# Changes to a nanobody against a Trm112 family protein

The target is a Trm112 family protein from Candidatus Nitrosotalea sp. TS.

Target sequence: MEILACPIDKHFPLDIFEVLSKEDVISEGAIFCSKCSRFYPIIDEIPIMLPDELRDKNQEMEFLKKYKDKLPEKIVSKGTPWHL

Starting nanobody, numbered sequentially: EVQLVESGGGLVQAGGSLRLSCAASGRTISTYTMGWFRQAPGKERTFVARILAGDGDTYYADSVKGRFTISRDNAKNTVYLQMNSLKPEDTAIYYCAAIALSYDGKLRRYWGQGTQVTVSS

Predicted complex (target, then binder):
Amino acid sequence: MEILACPIDKHFPLDIFEVLSKEDVISEGAIFCSKCSRFYPIIDEIPIMLPDELRDKNQEMEFLKKYKDKLPEKIVSKGTPWHL
Amino acid sequence: EVQLVESGGGLVQAGGSLRLSCAASGRTISTYTMGWFRQAPGKERTFVARILAGDGDTYYADSVKGRFTISRDNAKNTVYLQMNSLKPEDTAIYYCAAIALSYDGKLRRYWGQGTQVTVSS
């Protein structure tokens, strides 16, 4: 499936923010649902498109700290399920 | 996969205007984040403008704010870059780009072939 939809509310299209890429694959970045304000990190080329209860808060808080200057405030400071 | 074809480049005098087009095939552009990048002679490819798939918000490099406008026509499956008040420093190959989910589950950026813009003084 080439359509990327929010796993919570099925909203699409989603907004994609690249931080790093290798050979045109996004290796680090974020996906954002404008309907529910959830973000989903891309870590080591893997989009973590999971419900909140299956996500690793500690890993994602470290991700946000690492990339706070590269991602928009709607993700870093105001994003769901957590933010800095 | 998505295929992107740029057009509308050319030679223009400083202060002039050009409108670049990027026609997409294979997939509907309304589902992608689309953008324009440019590569000046001897330089790395740099960001120019982006239009988000969702709410359609636009983003611009500081060097082009107020002069360039990115827009999208979903019925024609085409993204545009309106370039006004052109300067010789805008001389570059302009590339259209899309970010899309590929079949292997990874997000990839796809590039067009590029269109040359030359701004003479």

All structures and binding outcomes here are computed predictions, with no measurements behind them.

## Trial 1

In the binder's CDR3, Tyr103 changes to His and Gly105 to Gln. The original residues only graze target Glu2 and Pro47, respectively. The pair has essentially no effect on predicted binding, so the starting design remains the baseline. Both replacements stay at the fringe, which may explain why, although binder Leu101 gains a backbone hydrogen bond with Glu2.

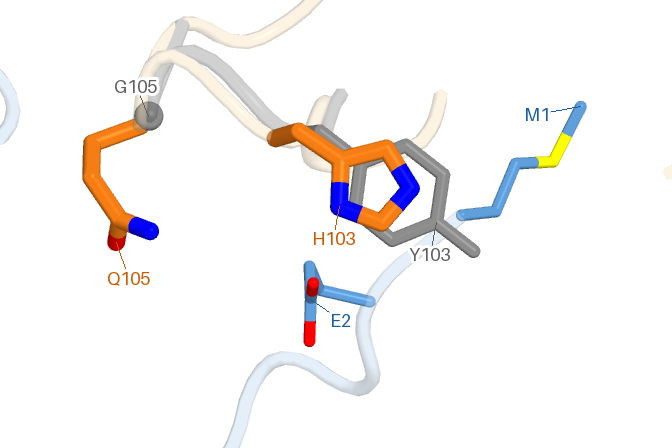
Tyr103 to His and Gly105 to Gln, with old side chains gray, new ones orange, and target Met1 and Glu2 blue. Here and below, any dashes link polar atoms that lie close in one sampled model; the text goes by what most predictions agree on, which may be fewer bonds.

## Trial 2

Binder Thr33 (CDR1), which brushes target Ile16, changes to Val, and Tyr59 (CDR2), which brushes target Phe17 and Lys74, to Leu. Were the binder to take on both, the expected result would be little change in binding. The baseline stays. Val33 settles against Ile16 and binder Thr31 reaches target Pro13, while Leu59 loses touch, so small gains and losses may cancel.

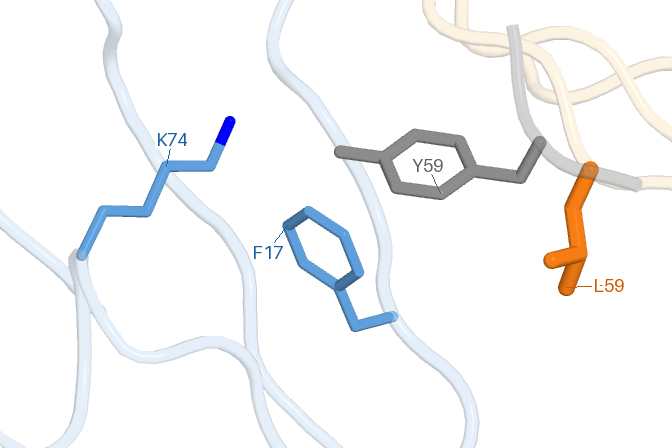
Tyr59 to Leu, with target Phe17 and Lys74.

## Trial 3

The binder's changes are Leu52 to His in CDR2 and Ile99 to Leu in CDR3. Leu52 rests on target Asp15 and Phe17, and Ile99 on target Ile16 and Ile26. The pair is predicted to make a tighter binder than the baseline and is carried forward.

Those contacts persist, His52 adds a hydrogen bond to the Ile16 backbone, and binder Asp55 now lies against Asp15. A ring that can both pack and hydrogen-bond plausibly helps, but neither change is tested alone.

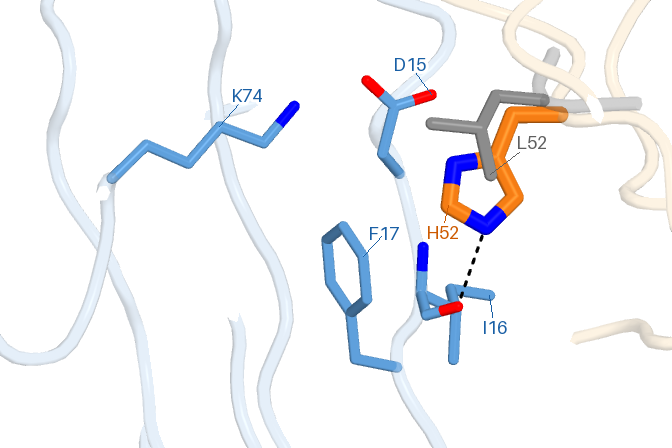
Leu52 to His, with target Asp15, Ile16, Phe17 and Lys74.

## Trial 4

Binder Arg108, in CDR3 against target Val25, changes to Leu. As far as predicted binding goes, this is strongly detrimental, and Arg108 stays. Leu108 still contacts Val25 and adds target Asp24, so packing does not explain the loss. A positive charge may suit this acidic neighborhood better.

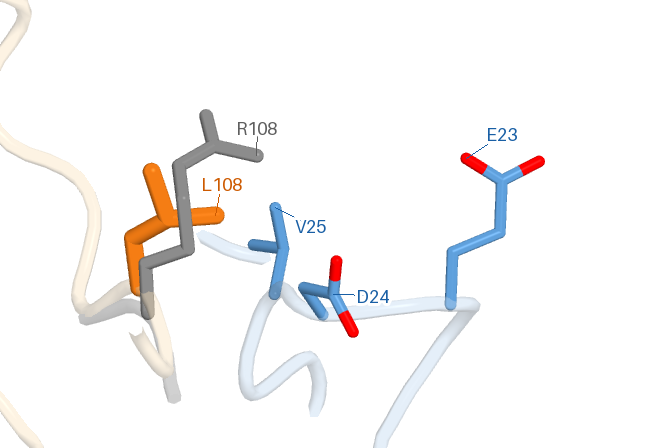
Arg108 to Leu, with target Glu23, Asp24 and Val25.

## Trial 5

Binder Tyr103, which now hydrogen-bonds to the backbone of target Met1 and leans on Glu2, changes to Trp. When it comes to this change, modelled binding stays about where it was, and the baseline holds. Trp103 makes no lasting target contact, suggesting that the tyrosine's contacts are dispensable.

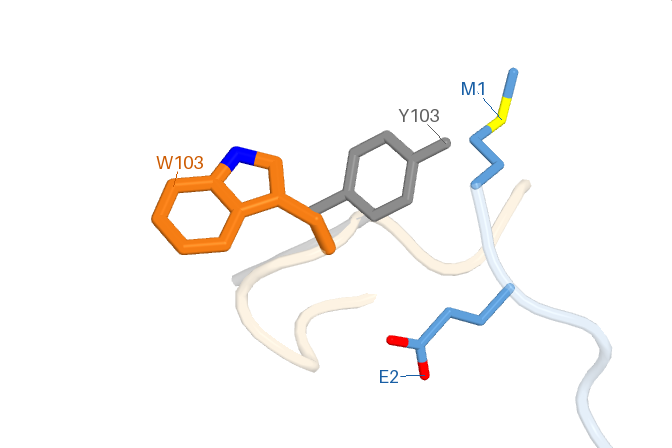
Tyr103 to Trp, with target Met1 and Glu2.

## Trial 6

Binder Arg27, in CDR1 against target Met1, changes to Asp. The charge reversal has no appreciable effect on predicted binding and is not kept. Asp27 only skims Met1, while binder Leu101 gains contact with target Leu4, possibly compensating.

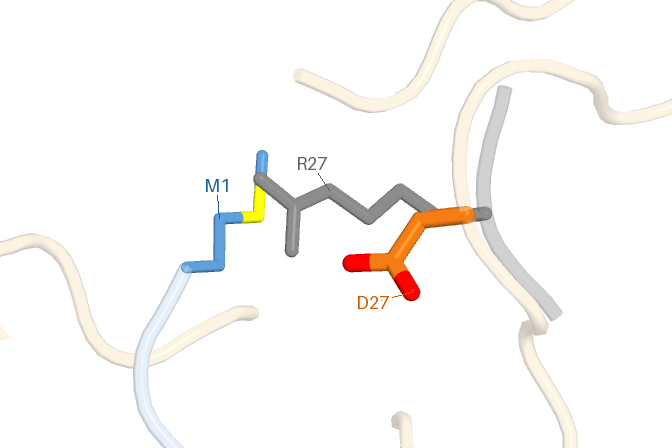
Arg27 to Asp, with target Met1.

## Trial 7

Binder Thr31, in CDR1 against target Phe12, changes to Ile. Were the binder to adopt it, computed binding would be much the same, so Thr31 stays. Isoleucine meets the same ring, and either branched side chain probably covers it adequately.

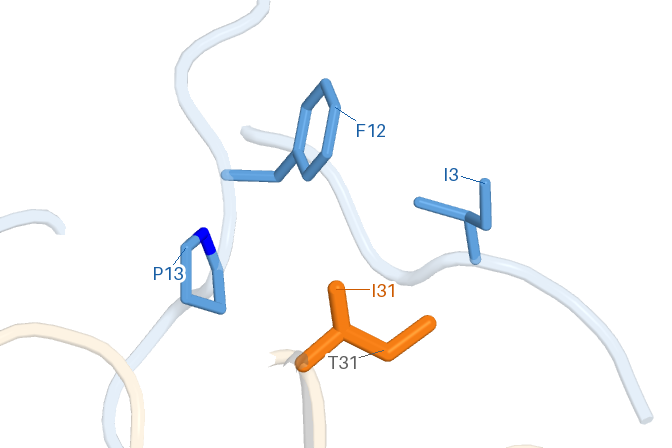
Thr31 to Ile, with target Ile3, Phe12 and Pro13.

## Trial 8

The binder's CDR3 takes Leu101 to Arg and Arg109 to Leu. Leu101 lies against target Glu2 and pairs with its backbone. Arg109 forms a salt bridge with target Glu18 and a backbone hydrogen bond with target Asp24. The changes are predicted to make a far looser binder than the baseline and are dropped. No reliable bound arrangement emerges, so there are no new contacts to interpret. Removing Glu18's polar partner may contribute, but either change could be responsible.

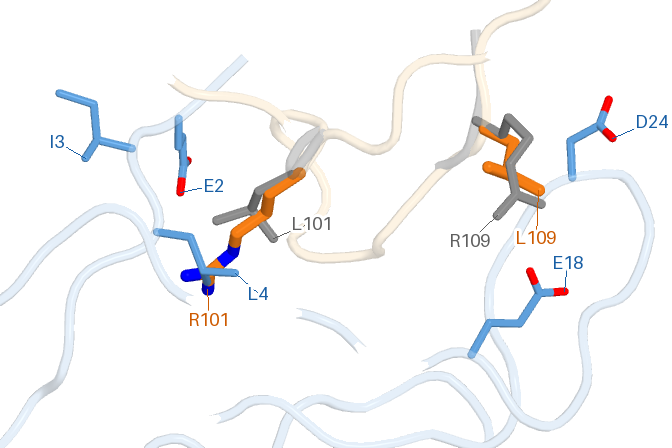
Leu101 to Arg and Arg109 to Leu, with target Glu2, Ile3, Leu4, Glu18 and Asp24.

## Trial 9

Binder Thr33, lightly touching target Ile16, changes to Asp. For predicted binding, this is beneficial, and Asp33 joins the baseline. It sits more firmly against Ile16, but so does valine in trial 2, where the paired changes bring no gain. Packing alone therefore does not explain the benefit.

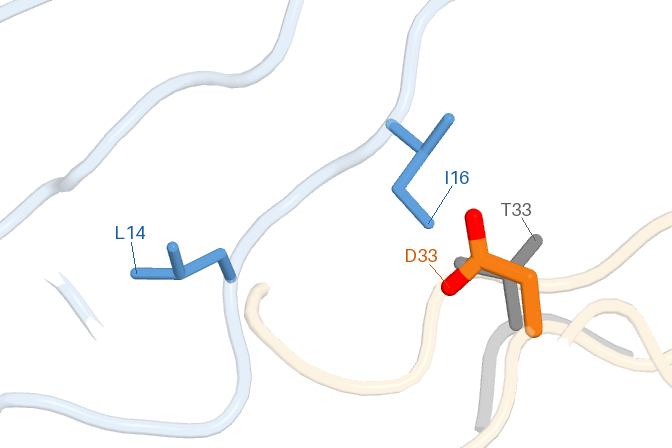
Thr33 to Asp, with target Leu14 and Ile16.

## Trial 10

Binder Arg27, resting on target Met1, changes to His, and Gly54 (CDR2), whose backbone hydrogen-bonds to target Asp15, to Pro. With this pair, modelled binding gets worse, and the baseline stands.

His27 keeps the Met1 contact and Pro54 meets target Pro13. However, binder positions 54 and 55 lose their hydrogen bonds to Asp15, and His52 loses its bond to target Ile16. Proline is rigid and lacks a backbone NH, so it may distort CDR2, outweighing binder Tyr32's new contacts with target Glu2, Leu4 and Ile16. Its effect is not isolated, though.

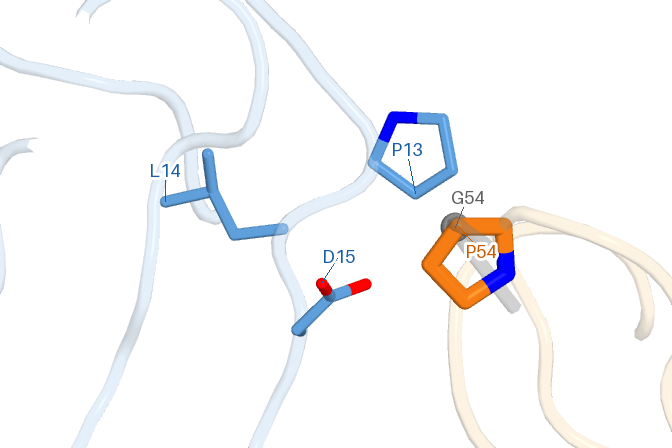
Gly54 to Pro, with target Pro13, Leu14 and Asp15.

## Trial 11

Binder Thr28 (CDR1), with no stable target contact, changes to Ser, and Arg109, the partner of target Glu18 and Asp24, to Tyr. The pair improves predicted binding and enters the baseline.

Ser28 remains off the interface. Tyr109 keeps the backbone bond with Asp24, hydrogen-bonds to Glu18 and lies against both, while binder Arg50 takes over the salt bridge to Glu18. Added packing with the charge still paired is a plausible reason, although a role for Ser28 cannot be excluded.

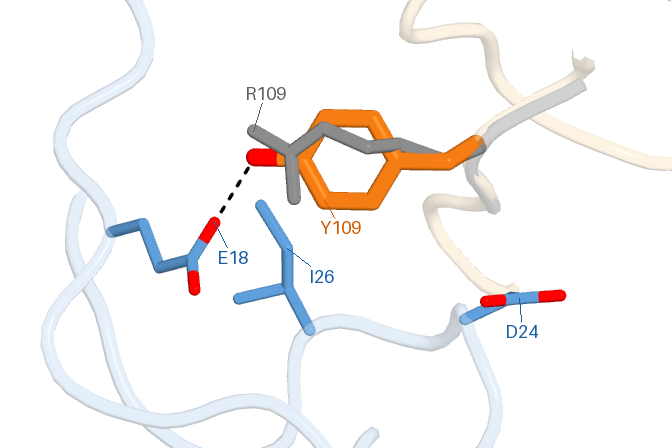
Arg109 to Tyr, with target Glu18, Asp24 and Ile26.

## Trial 12

Binder Thr31, against target Phe12, changes to Glu, and Tyr109, against target Glu18 and Asp24, to Gln. Were the binder to take on both, the result would be a large predicted loss of binding. Neither is kept. Glu31 leaves Phe12, Gln109 retains only the backbone bond with Asp24, and binder Arg27 stops packing against target Met1. The loss probably reflects thinner contact at one or more of these sites.

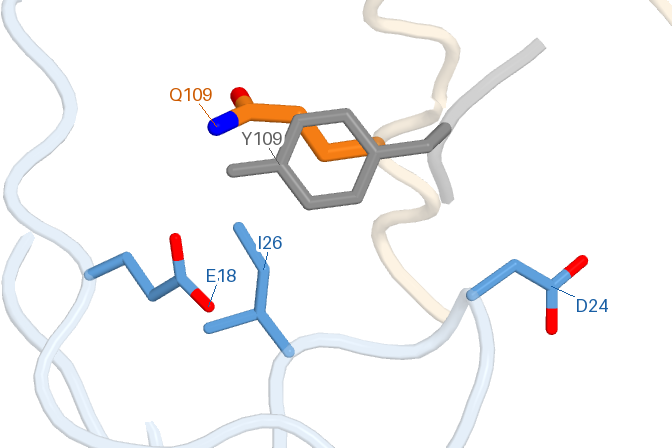
Tyr109 to Gln, with target Glu18, Asp24 and Ile26.

## Trial 13

Binder Tyr103, only grazing target Glu2 in this baseline, changes to Pro. As far as computed binding goes, this is roughly neutral, and Tyr103 stays. Pro103 touches Glu2 just as lightly. Together with the His and Trp results, this suggests a tolerant edge position.

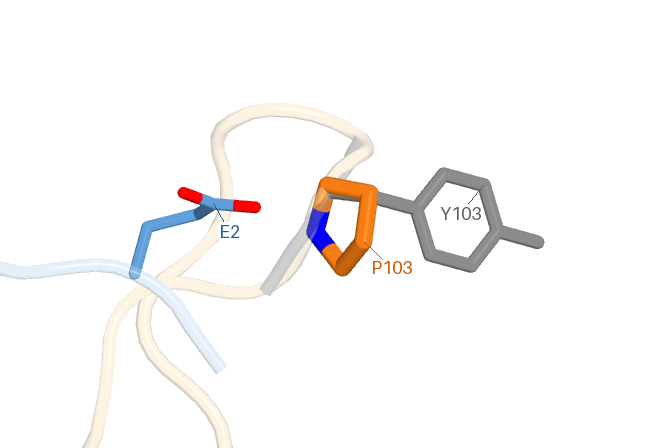
Tyr103 to Pro, with target Glu2.

## Trial 14

Binder Leu101, paired with target Glu2, changes to Val, and Arg108, against target Val25, to Gly. When it comes to this pair, predicted binding gets much worse, and the baseline is retained. The binder cannot be placed on the target with confidence. Losing Arg108 is a reasonable suspect given trial 4, but Val101 may also matter.

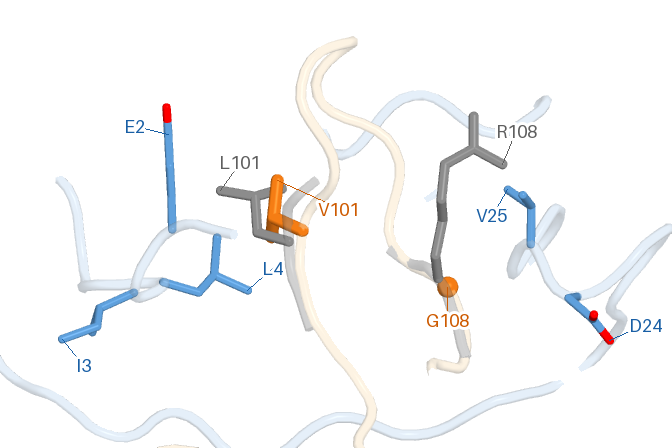
Leu101 to Val and Arg108 to Gly, with target Glu2, Ile3, Leu4, Asp24 and Val25.

## Trial 15

Binder Gly54, now in faint contact with target Pro13 and Asp15, changes to Arg. This has little effect on predicted binding and is not carried forward.

Arg54 lies against both residues, forms a salt bridge with Asp15 and hydrogen-bonds to target Ser34. It also approaches the like charge of target Lys74, and binder Asp55 loses its interactions with Asp15 and Lys74. The new contacts seem merely to replace the old.

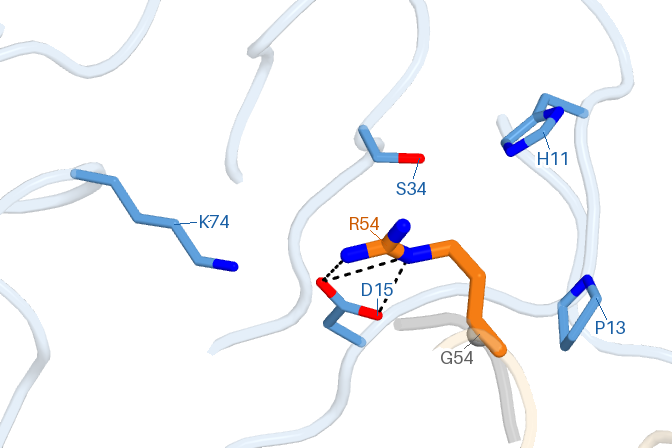
Gly54 to Arg, with target His11, Pro13, Asp15, Ser34 and Lys74.

## Trial 16

The binder's changes are Asp55 to Asn in CDR2 and Ala100 to Gln in CDR3. Asp55 forms a salt bridge with target Lys74 and, despite their like charges, sits against target Asp15 with a backbone hydrogen bond. Ala100 touches target Met1. The pair is expected to make a much looser binder than the baseline and is dropped.

Asn55 hardly reaches Asp15 and has no salt bridge. Gln100 still meets Met1, but binder Val2 and Arg27 lose it, perhaps through crowding. Either disruption could outweigh the new contacts of binder Tyr59 with target Phe17 and binder Arg108 with target Asp24.

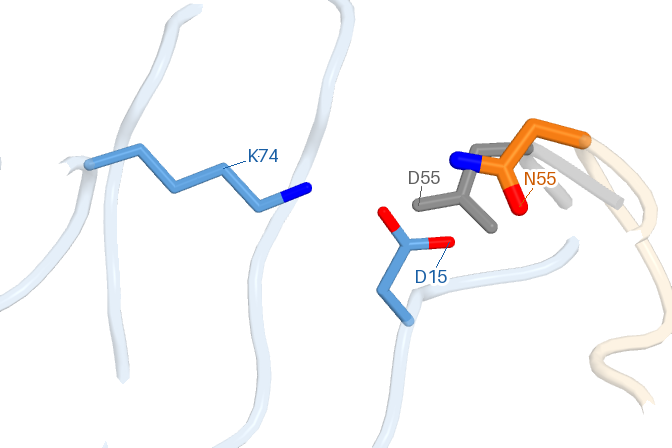
Asp55 to Asn, with target Asp15 and Lys74.

## The final design and what the target favors

The best design is the baseline from trial 11, carrying Thr28 to Ser, Thr33 to Asp, Leu52 to His, Ile99 to Leu and Arg109 to Tyr. It is predicted to bind far better than the start, with a confidently modelled interface.

Final sequence: EVQLVESGGGLVQAGGSLRLSCAASGRSISTYDMGWFRQAPGKERTFVARIHAGDGDTYYADSVKGRFTISRDNAKNTVYLQMNSLKPEDTAIYYCAALALSYDGKLRYYWGQGTQVTVSS

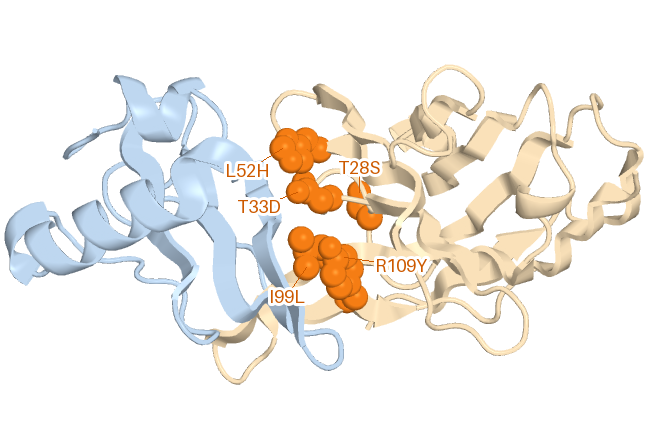
The final complex, with the target pale blue, the binder pale orange and side chains that differ from the start as orange spheres.

The predictions favor a hydrophobic center with polar partners around it. Binder Leu99 and Leu107 cover target Ile16 and Ile26, with Leu107 also reaching target Leu4, Ile31 and Ile42. Binder Lys106 pairs with target Glu45, and binder Trp111 with target Asp24, though positions 106, 107 and 111 are untested.

Around this center, the favored binder has rings that both pack and hydrogen-bond: His52 by target Asp15 to Phe17, and Tyr109 by target Glu18 and Asp24. Each arrives with a second change, whereas single changes support binder Asp33 and the positively charged Arg108. Binder position 103 is permissive, and Thr or Ile serves at 31.

The predictions argue against replacing binder Arg108 with Leu. On the less certain evidence of paired changes, they also disfavor Pro at 54, Glu at 31, Leu or Gln at 109, Gly at 108, neutralizing Asp55, enlarging Ala100 and replacing Leu101.